# Minibinder mutations against a Neisseriaceae DNA repair protein

The target is a DNA repair protein from Neisseriaceae.

Target sequence: MNDLLSYKGYEGTVQYSKEDDCLHGRVLHIRSVLGYGGETLAEVKAMFEQAVDEYLVMCAEEGISPEKPYKGSLNVRLGAELHRQAAAMAARQHTSLNDLIVQAVERQVRETLPA

Starting binder: SGPPMTPYQKYNLIKLKKAGEKLRDKLLNEEKFKKVYELVNKSIEVIDEMINGEMTEEKKEELLKLAKEIKEKNEHKNKRAYIFVYLIELVINN

Folding the sequences together gives this model.
């Protein structure tokens, strides 16, 4: 299982190269190419964080808006039955459908964190 | 006849050059890495030509060939050399 590195809203891979006996990775979900490597996990984490920091500095110096991997907005299809049920529940709770969905997703994400 | 090099592409080449220079400095005066040292130096020259000039397909092919040679000549399995090869391939193929 390959866990992702996370820093300042960016995620990055960590892959071990059996052939080369080293670690490397790249930042995910942006078009910019941000790679890093190291001999230990601690070094790879430091190089990932440095790559993100240097990217943000470069963007600021160039007057460029940094790419963001997640904007916090997406389209979902609930299907007609679930949509009606969720809308009714939101109304009874005096909340919006959007807030109901956000709270449900927050709860599910929190509950899947390892012990 | 492609579009001009973007600021992101130029930035990536500058970072790649710095990674190469750091590796070169660590290999300096290391007899067992002499071949790798020479190839890293040549790679830095090609990267510098890209930064200061044009990133042509010929230059990309030359740099990828150098990366392959570094890996092949890395008989003593220097891990930093392998990481440099990975970074070359990542930057050039994307």

All complexes here are computer models, and the binding outcomes drawn from them are predictions, not measurements.

## The nonpolar contacts of helices 1 and 4

The first mutant changes Tyr11 to Phe in binder helix 1, where the tyrosine lies against the target's Leu34, Glu54, Tyr55 and Met58. This is predicted to be helpful, and the mutant becomes the template, the best design so far, on which further mutations are made. Phenylalanine keeps the same neighbors, so this largely nonpolar patch probably suits a ring without a hydroxyl.

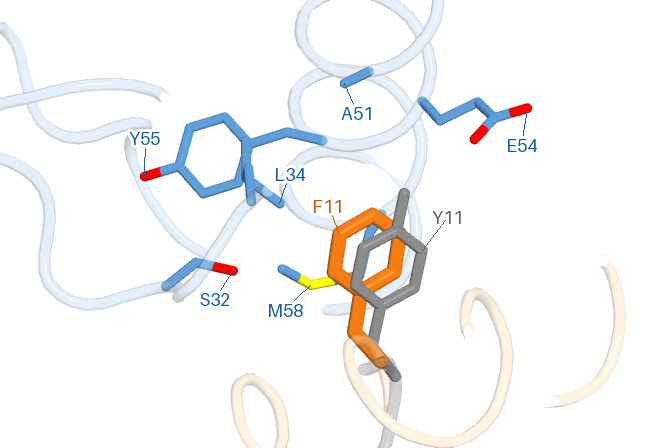
Tyr11 to Phe near target Leu34, Glu54, Tyr55 and Met58, with the old side chain gray, the new one orange and target residues blue. The close-ups each come from a single predicted structure, whose polar contacts are dashed; only those that persist from model to model count as bonds in the text.

Leu87 to Tyr alters a residue of binder helix 4 that rests on the target's Gly35 and Tyr36. The mutation is predicted to be harmful and is dropped. Tyrosine touches Gly35 but loses Tyr36, suggesting that the larger, rigid ring fits this strand less well.

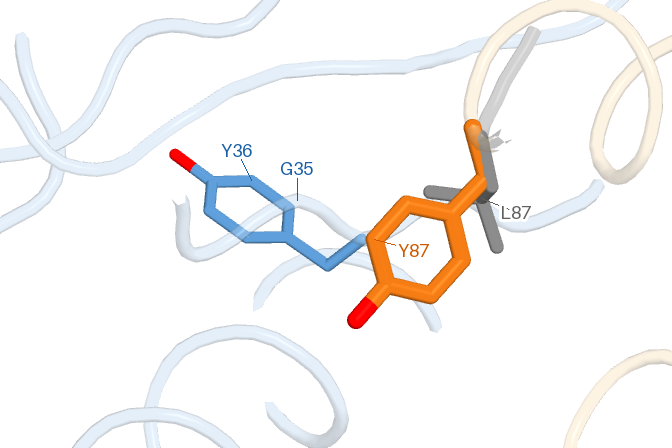
Leu87 to Tyr beside target Gly35 and Tyr36.

The next mutant pairs Phe11 to Tyr with Ile83 to Phe. Phe11 occupies the patch around target Leu34, while Ile83, in helix 4, covers target Cys22, Gly37 and Gly38. The pair is predicted to be very harmful, so the template stands. Tyr11 retains only target Tyr55 and Met58, and Phe83 shifts to target Gly35, Tyr36 and Gly37. Binder Tyr8 also loses target Tyr55 and Met58. Tyr11 has already fared worse than Phe, and the bulk at 83 may add to the cost by displacing the binder.

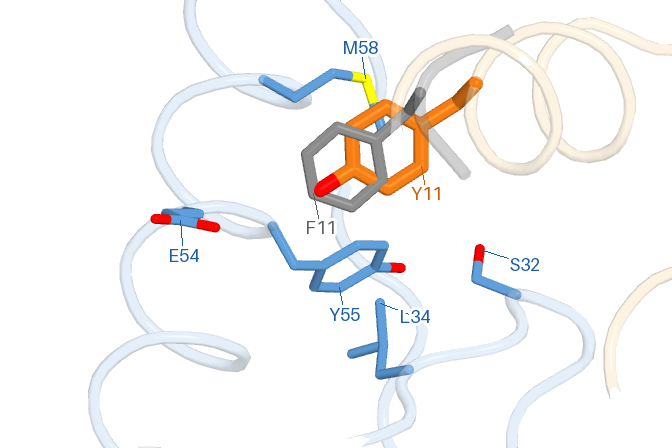
Phe11 to Tyr near target Leu34, Glu54, Tyr55 and Met58.

Lys71 to Met comes with Tyr86 to Leu. From helix 3, Lys71 forms salt bridges with target Glu19 and Asp20; in helix 4, Tyr86 lies on target His24 and Gly25 and hydrogen-bonds to the Gly25 backbone. Together they are predicted to be very harmful, and neither is kept. Met71 only grazes Asp20, and Leu86 holds just His24. Either loss of polar bonding could be responsible.

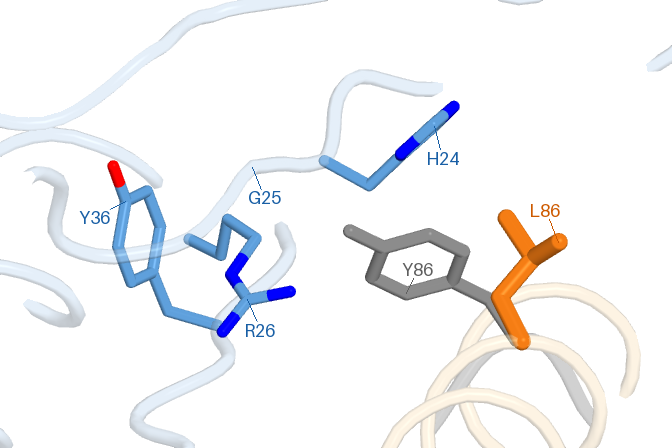
Tyr86 to Leu near target His24, Gly25 and Arg26.

## The acidic patch beside helix 4

Arg80 to Lys replaces the binder residue that forms salt bridges with target Glu39 and Glu43. The swap is predicted to be harmless but brings no gain, so Arg80 stays. Lysine pairs with the same glutamates, which suggests that either positive side chain serves.

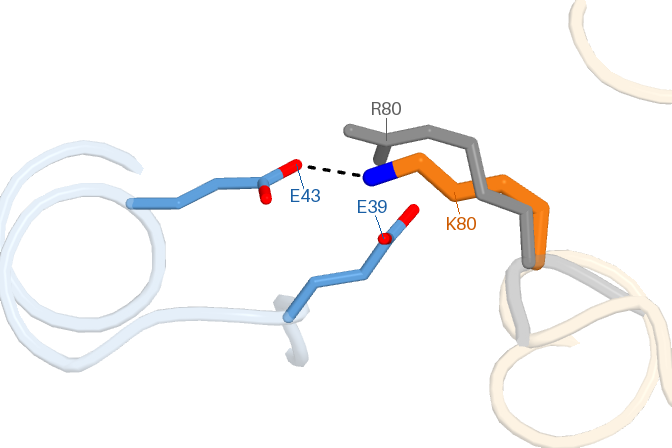
Arg80 to Lys facing target Glu39 and Glu43.

Lys79 to Arg is combined with Tyr82 to His. Lys79 touches target Asp21 and Glu39, making both a salt bridge and a backbone hydrogen bond with Asp21, and Tyr82 leans on target Asp20. This mutant is predicted to be harmless, without improving on the template, and is set aside. Both new residues reproduce the old contacts, probably because a positive charge remains at 79 and a ring at 82.

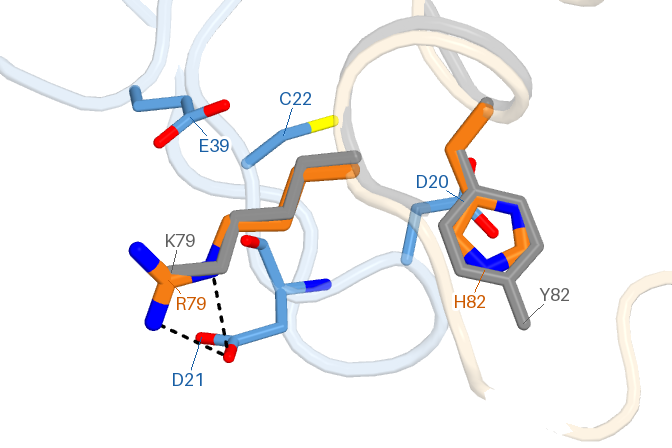
Lys79 to Arg and Tyr82 to His near target Asp20, Asp21, Cys22 and Glu39.

## The target's loop and strands, and the binder's framework

Asn12 to Asp is made together with His76 to Phe. In the template, Asn12 of helix 1 touches target Val33, while His76 sits in a binder loop without lasting target contact. The prediction is that the pair is helpful, and both enter the template. Asp12 lies against target Ser32 and Val33, hydrogen-bonding to Ser32 and the Val33 backbone; Phe76 makes no regular contact. A firmer hold on this target loop is a plausible reason, though an effect of Phe76 on the binder's fold cannot be excluded.

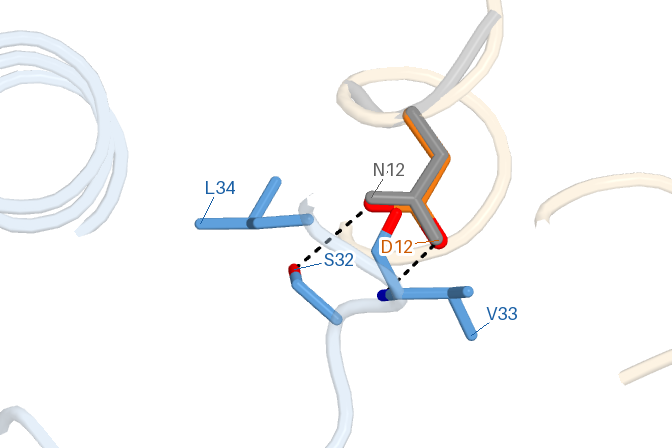
Asn12 to Asp beside target Ser32, Val33 and Leu34.

Asn29 to Ser changes a helix 1 position that does not engage the target. It is predicted to be harmless, with no benefit, and is not retained. Serine is likewise out of contact, which probably explains the indifference.

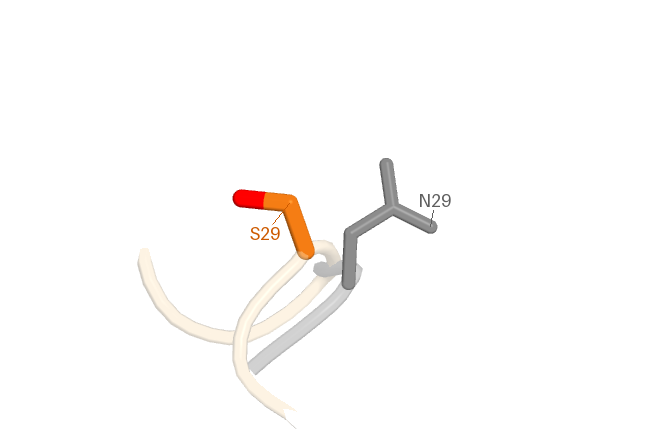
Asn29 to Ser, with no target residue close enough to draw.

Another mutant joins Ile83 to Phe with Tyr86 to Phe. Ile83 covers target Cys22, Gly37 and Gly38, and Tyr86 contacts target His24 and Gly25. Predicted to be very harmful, the combination is discarded. Phe83 meets target Tyr36 and Gly37 instead, and Phe86 keeps only His24, lacking the hydroxyl for the Gly25 hydrogen bond. Salt bridges from binder Lys71 to target Asp20 and from binder Arg80 to target Glu39 also disappear. Helix 4 seems to sit differently, but the two mutations' shares cannot be separated.

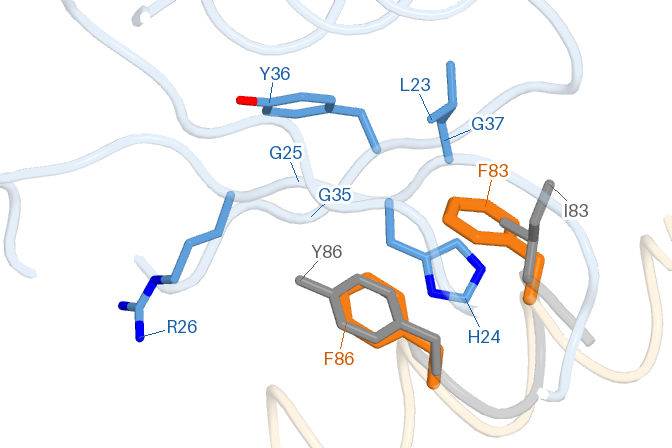
Ile83 to Phe and Tyr86 to Phe near target His24, Gly25, Tyr36 and Gly37.

Ile83 to Pro, on its own, replaces the same side chain over target Cys22, Gly37 and Gly38. This is predicted to be very harmful, and Ile83 remains. Proline reaches only Gly37, and binder Pro7 and Tyr8 lose target Ile64 elsewhere in the interface. Proline covers less surface and cannot donate a helical backbone hydrogen bond, so it may also distort helix 4.

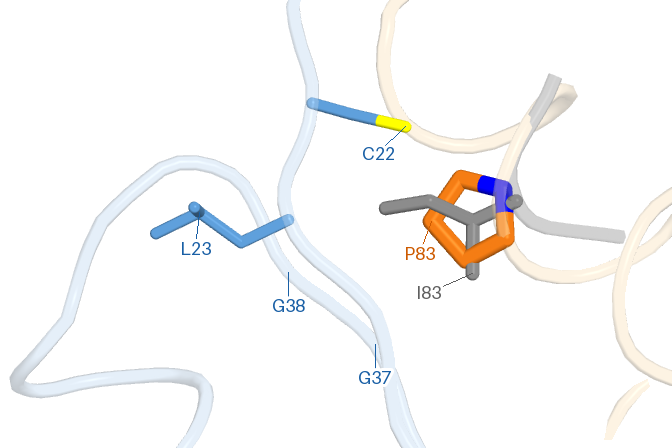
Ile83 to Pro near target Cys22, Gly37 and Gly38.

Phe33 to Pro, in a binder loop, accompanies Lys59 to Leu, in helix 3. Neither original residue has a persistent target contact. The mutations are predicted to be helpful together, and both join the template. The new residues also stay clear of the target, so contacts do not explain the gain; one or both may steady the binder's own fold.

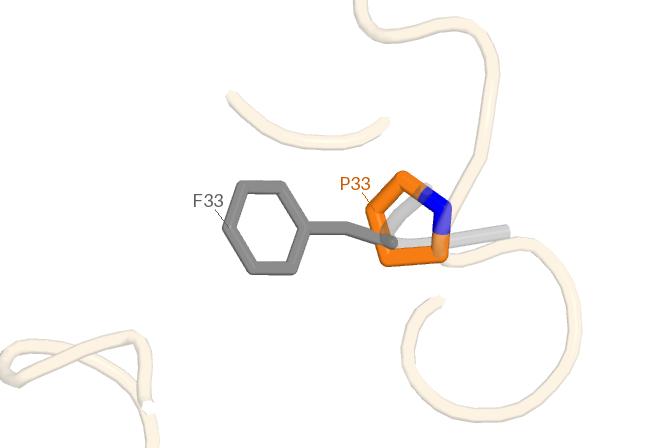
Phe33 to Pro, with no target residue near enough to show.

## Side chains along helices 1 and 4

Lys15 to Asn removes a helix 1 side chain that touches target Leu34 and forms a salt bridge with target Glu54. The change is predicted to be harmless, though no better, and the template keeps Lys15. Asparagine scarcely reaches either residue, implying that this salt bridge contributes little.

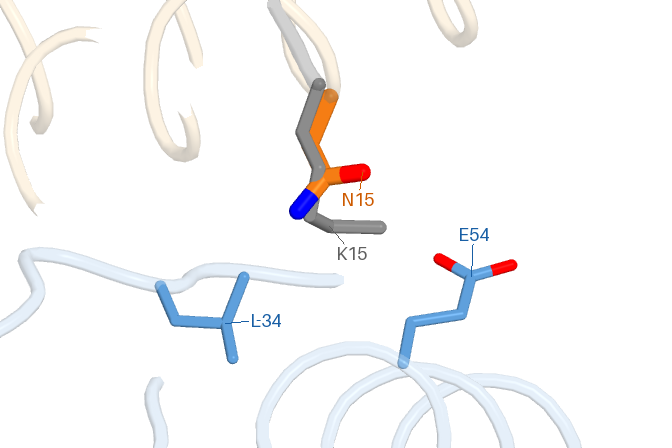
Lys15 to Asn near target Leu34 and Glu54.

Tyr82 to Arg is paired with Leu90 to Gln. Tyr82 leans on target Asp20, and Leu90, further along helix 4, lies against target Arg26 and Val33. The result is predicted to be very harmful, and both are rejected. Arg82 gains a salt bridge with Asp20 as binder Lys71 loses its own, and Gln90 only brushes its former partners. Lost nonpolar contact at 90 is a likely cost, although competition for Asp20 may also matter.

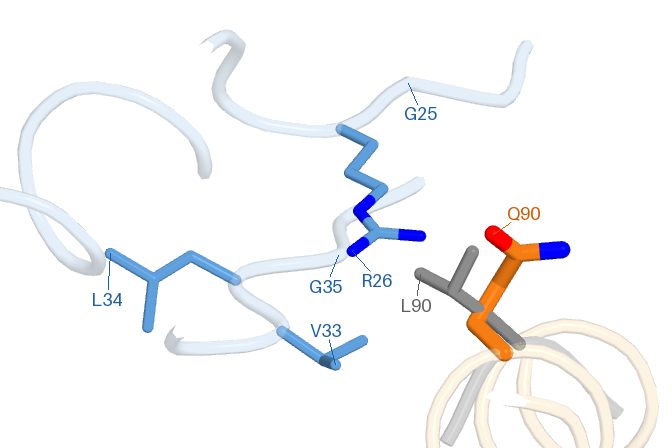
Leu90 to Gln near target Arg26 and Val33.

Lys79 to Met takes the charge from the residue that touches target Glu39 and bonds to the side chain and backbone of target Asp21. It is predicted to be harmful and is not carried forward. Methionine contacts target Cys22 and Glu39 but makes neither bond to Asp21. Since arginine is tolerated here, positive charge appears to matter more than length alone.

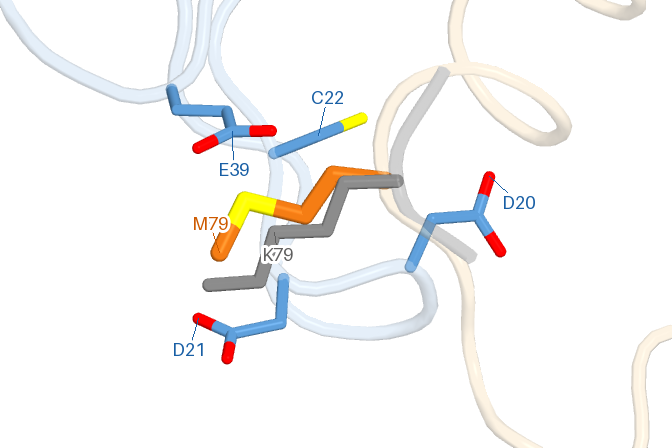
Lys79 to Met near target Asp21, Cys22 and Glu39.

Asp12 to Asn is tested with Arg80 to Leu. Asp12 hydrogen-bonds to target Ser32 and Val33, and Arg80 pairs with target Glu39 and Glu43. This mutant is predicted to be harmful, leaving the template unchanged. Asn12 touches Val33 without those hydrogen bonds, and Leu80 falls out of contact. Both losses could contribute.

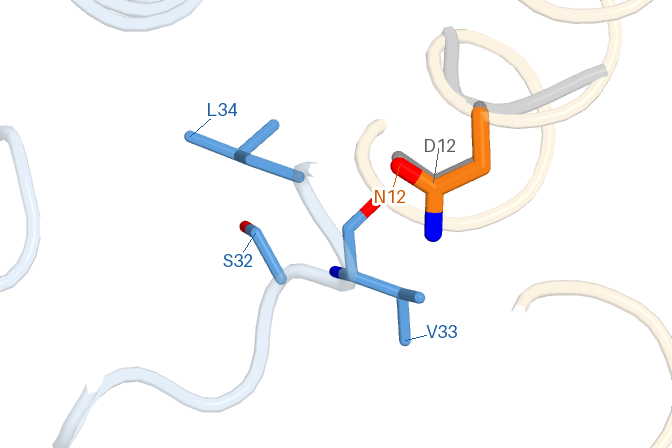
Asp12 to Asn beside target Ser32, Val33 and Leu34.

Lys79 to Tyr comes with Leu90 to Gln, replacing the lysine anchored to target Asp21 and the leucine resting on target Arg26 and Val33. The two are predicted to be very harmful and are dropped. Tyr79 turns toward target Gly38, Glu39 and Glu43, hydrogen-bonding to Glu43, while Gln90 hydrogen-bonds to Arg26 but leaves Val33. The new bonds apparently cannot make up for the lost salt bridge and nonpolar contact.

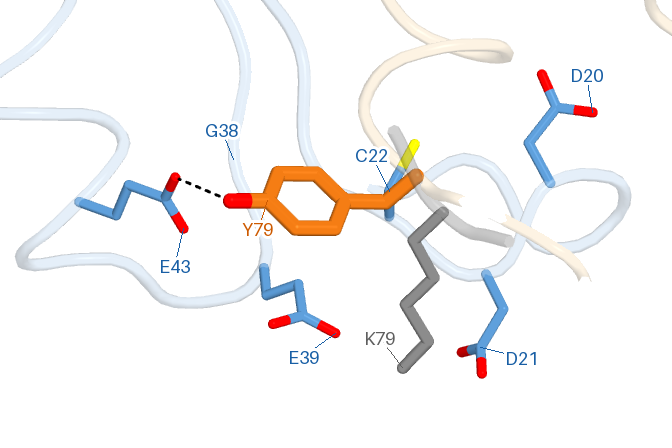
Lys79 to Tyr near target Asp21, Gly38, Glu39 and Glu43.

Ile83 to Tyr puts a ring in place of the branched side chain on target Cys22, Gly37 and Gly38. By itself it is predicted to be very harmful, and the isoleucine stays. Tyrosine contacts target Tyr36 and Gly37, much as phenylalanine does, and binder Asp12 loses its hydrogen bond to target Ser32. The ring is probably too bulky to let helix 4 settle against the strands.

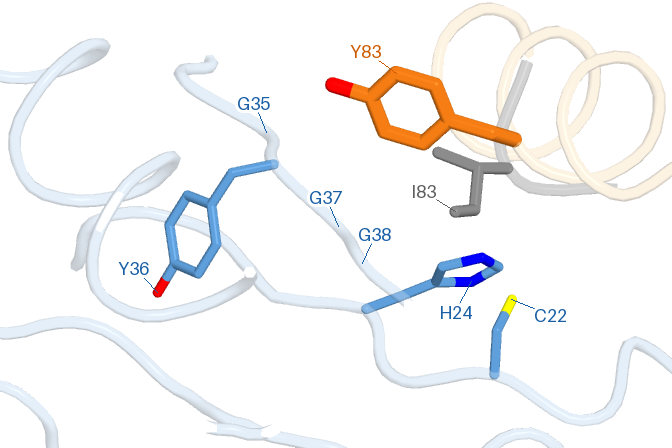
Ile83 to Tyr near target Cys22, Tyr36, Gly37 and Gly38.

## What the target wants from a binder

The best design carries Tyr11 to Phe, Asn12 to Asp, Phe33 to Pro, Lys59 to Leu and His76 to Phe. It is predicted to be a large improvement on the starting binder, with a confidently modeled interface.

Final binder: SGPPMTPYQKFDLIKLKKAGEKLRDKLLNEEKPKKVYELVNKSIEVIDEMINGEMTEELKEELLKLAKEIKEKNEFKNKRAYIFVYLIELVINN

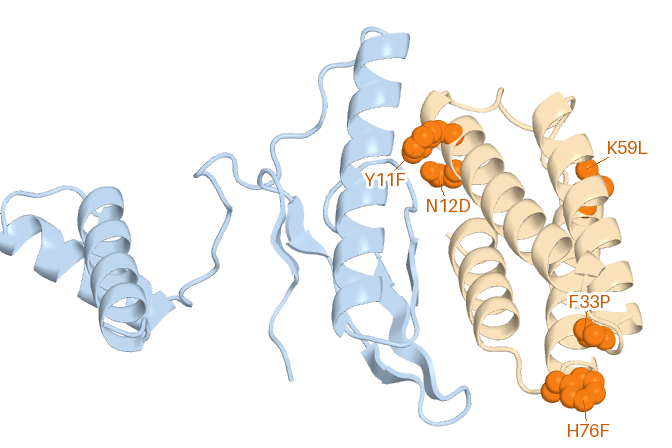
The final complex, with the target pale blue, the binder pale orange and side chains that differ from the start as orange spheres.

On binder helix 4, the predictions favor aliphatic side chains against the target's strands: Ile83 over Cys22, Gly37 and Gly38, and Leu87 over Gly35 and Tyr36. They also support Leu90 against target Arg26 and Val33, and Tyr86 bonded to the target's Gly25 backbone, though these two are changed only alongside other mutations.

At the target's acidic patch, they favor lysine or arginine at binder positions 79 and 80, facing Asp21, Glu39 and Glu43. Binder Lys71, opposite target Glu19 and Asp20, probably helps too.

On helix 1, they favor Phe11 against target Leu34, Tyr55 and Met58, and probably Asp12 at target Ser32 and Val33. Binder Pro7 and Tyr8 extend this contact to target Ile64 but are untested, while the salt bridge from binder Lys15 appears dispensable.

The models argue against aromatic rings or proline at binder position 83, tyrosine at 11 or 87, and loss of charge at 79. With less certainty, they also disfavor glutamine at 90 and removal of the hydroxyl at 86.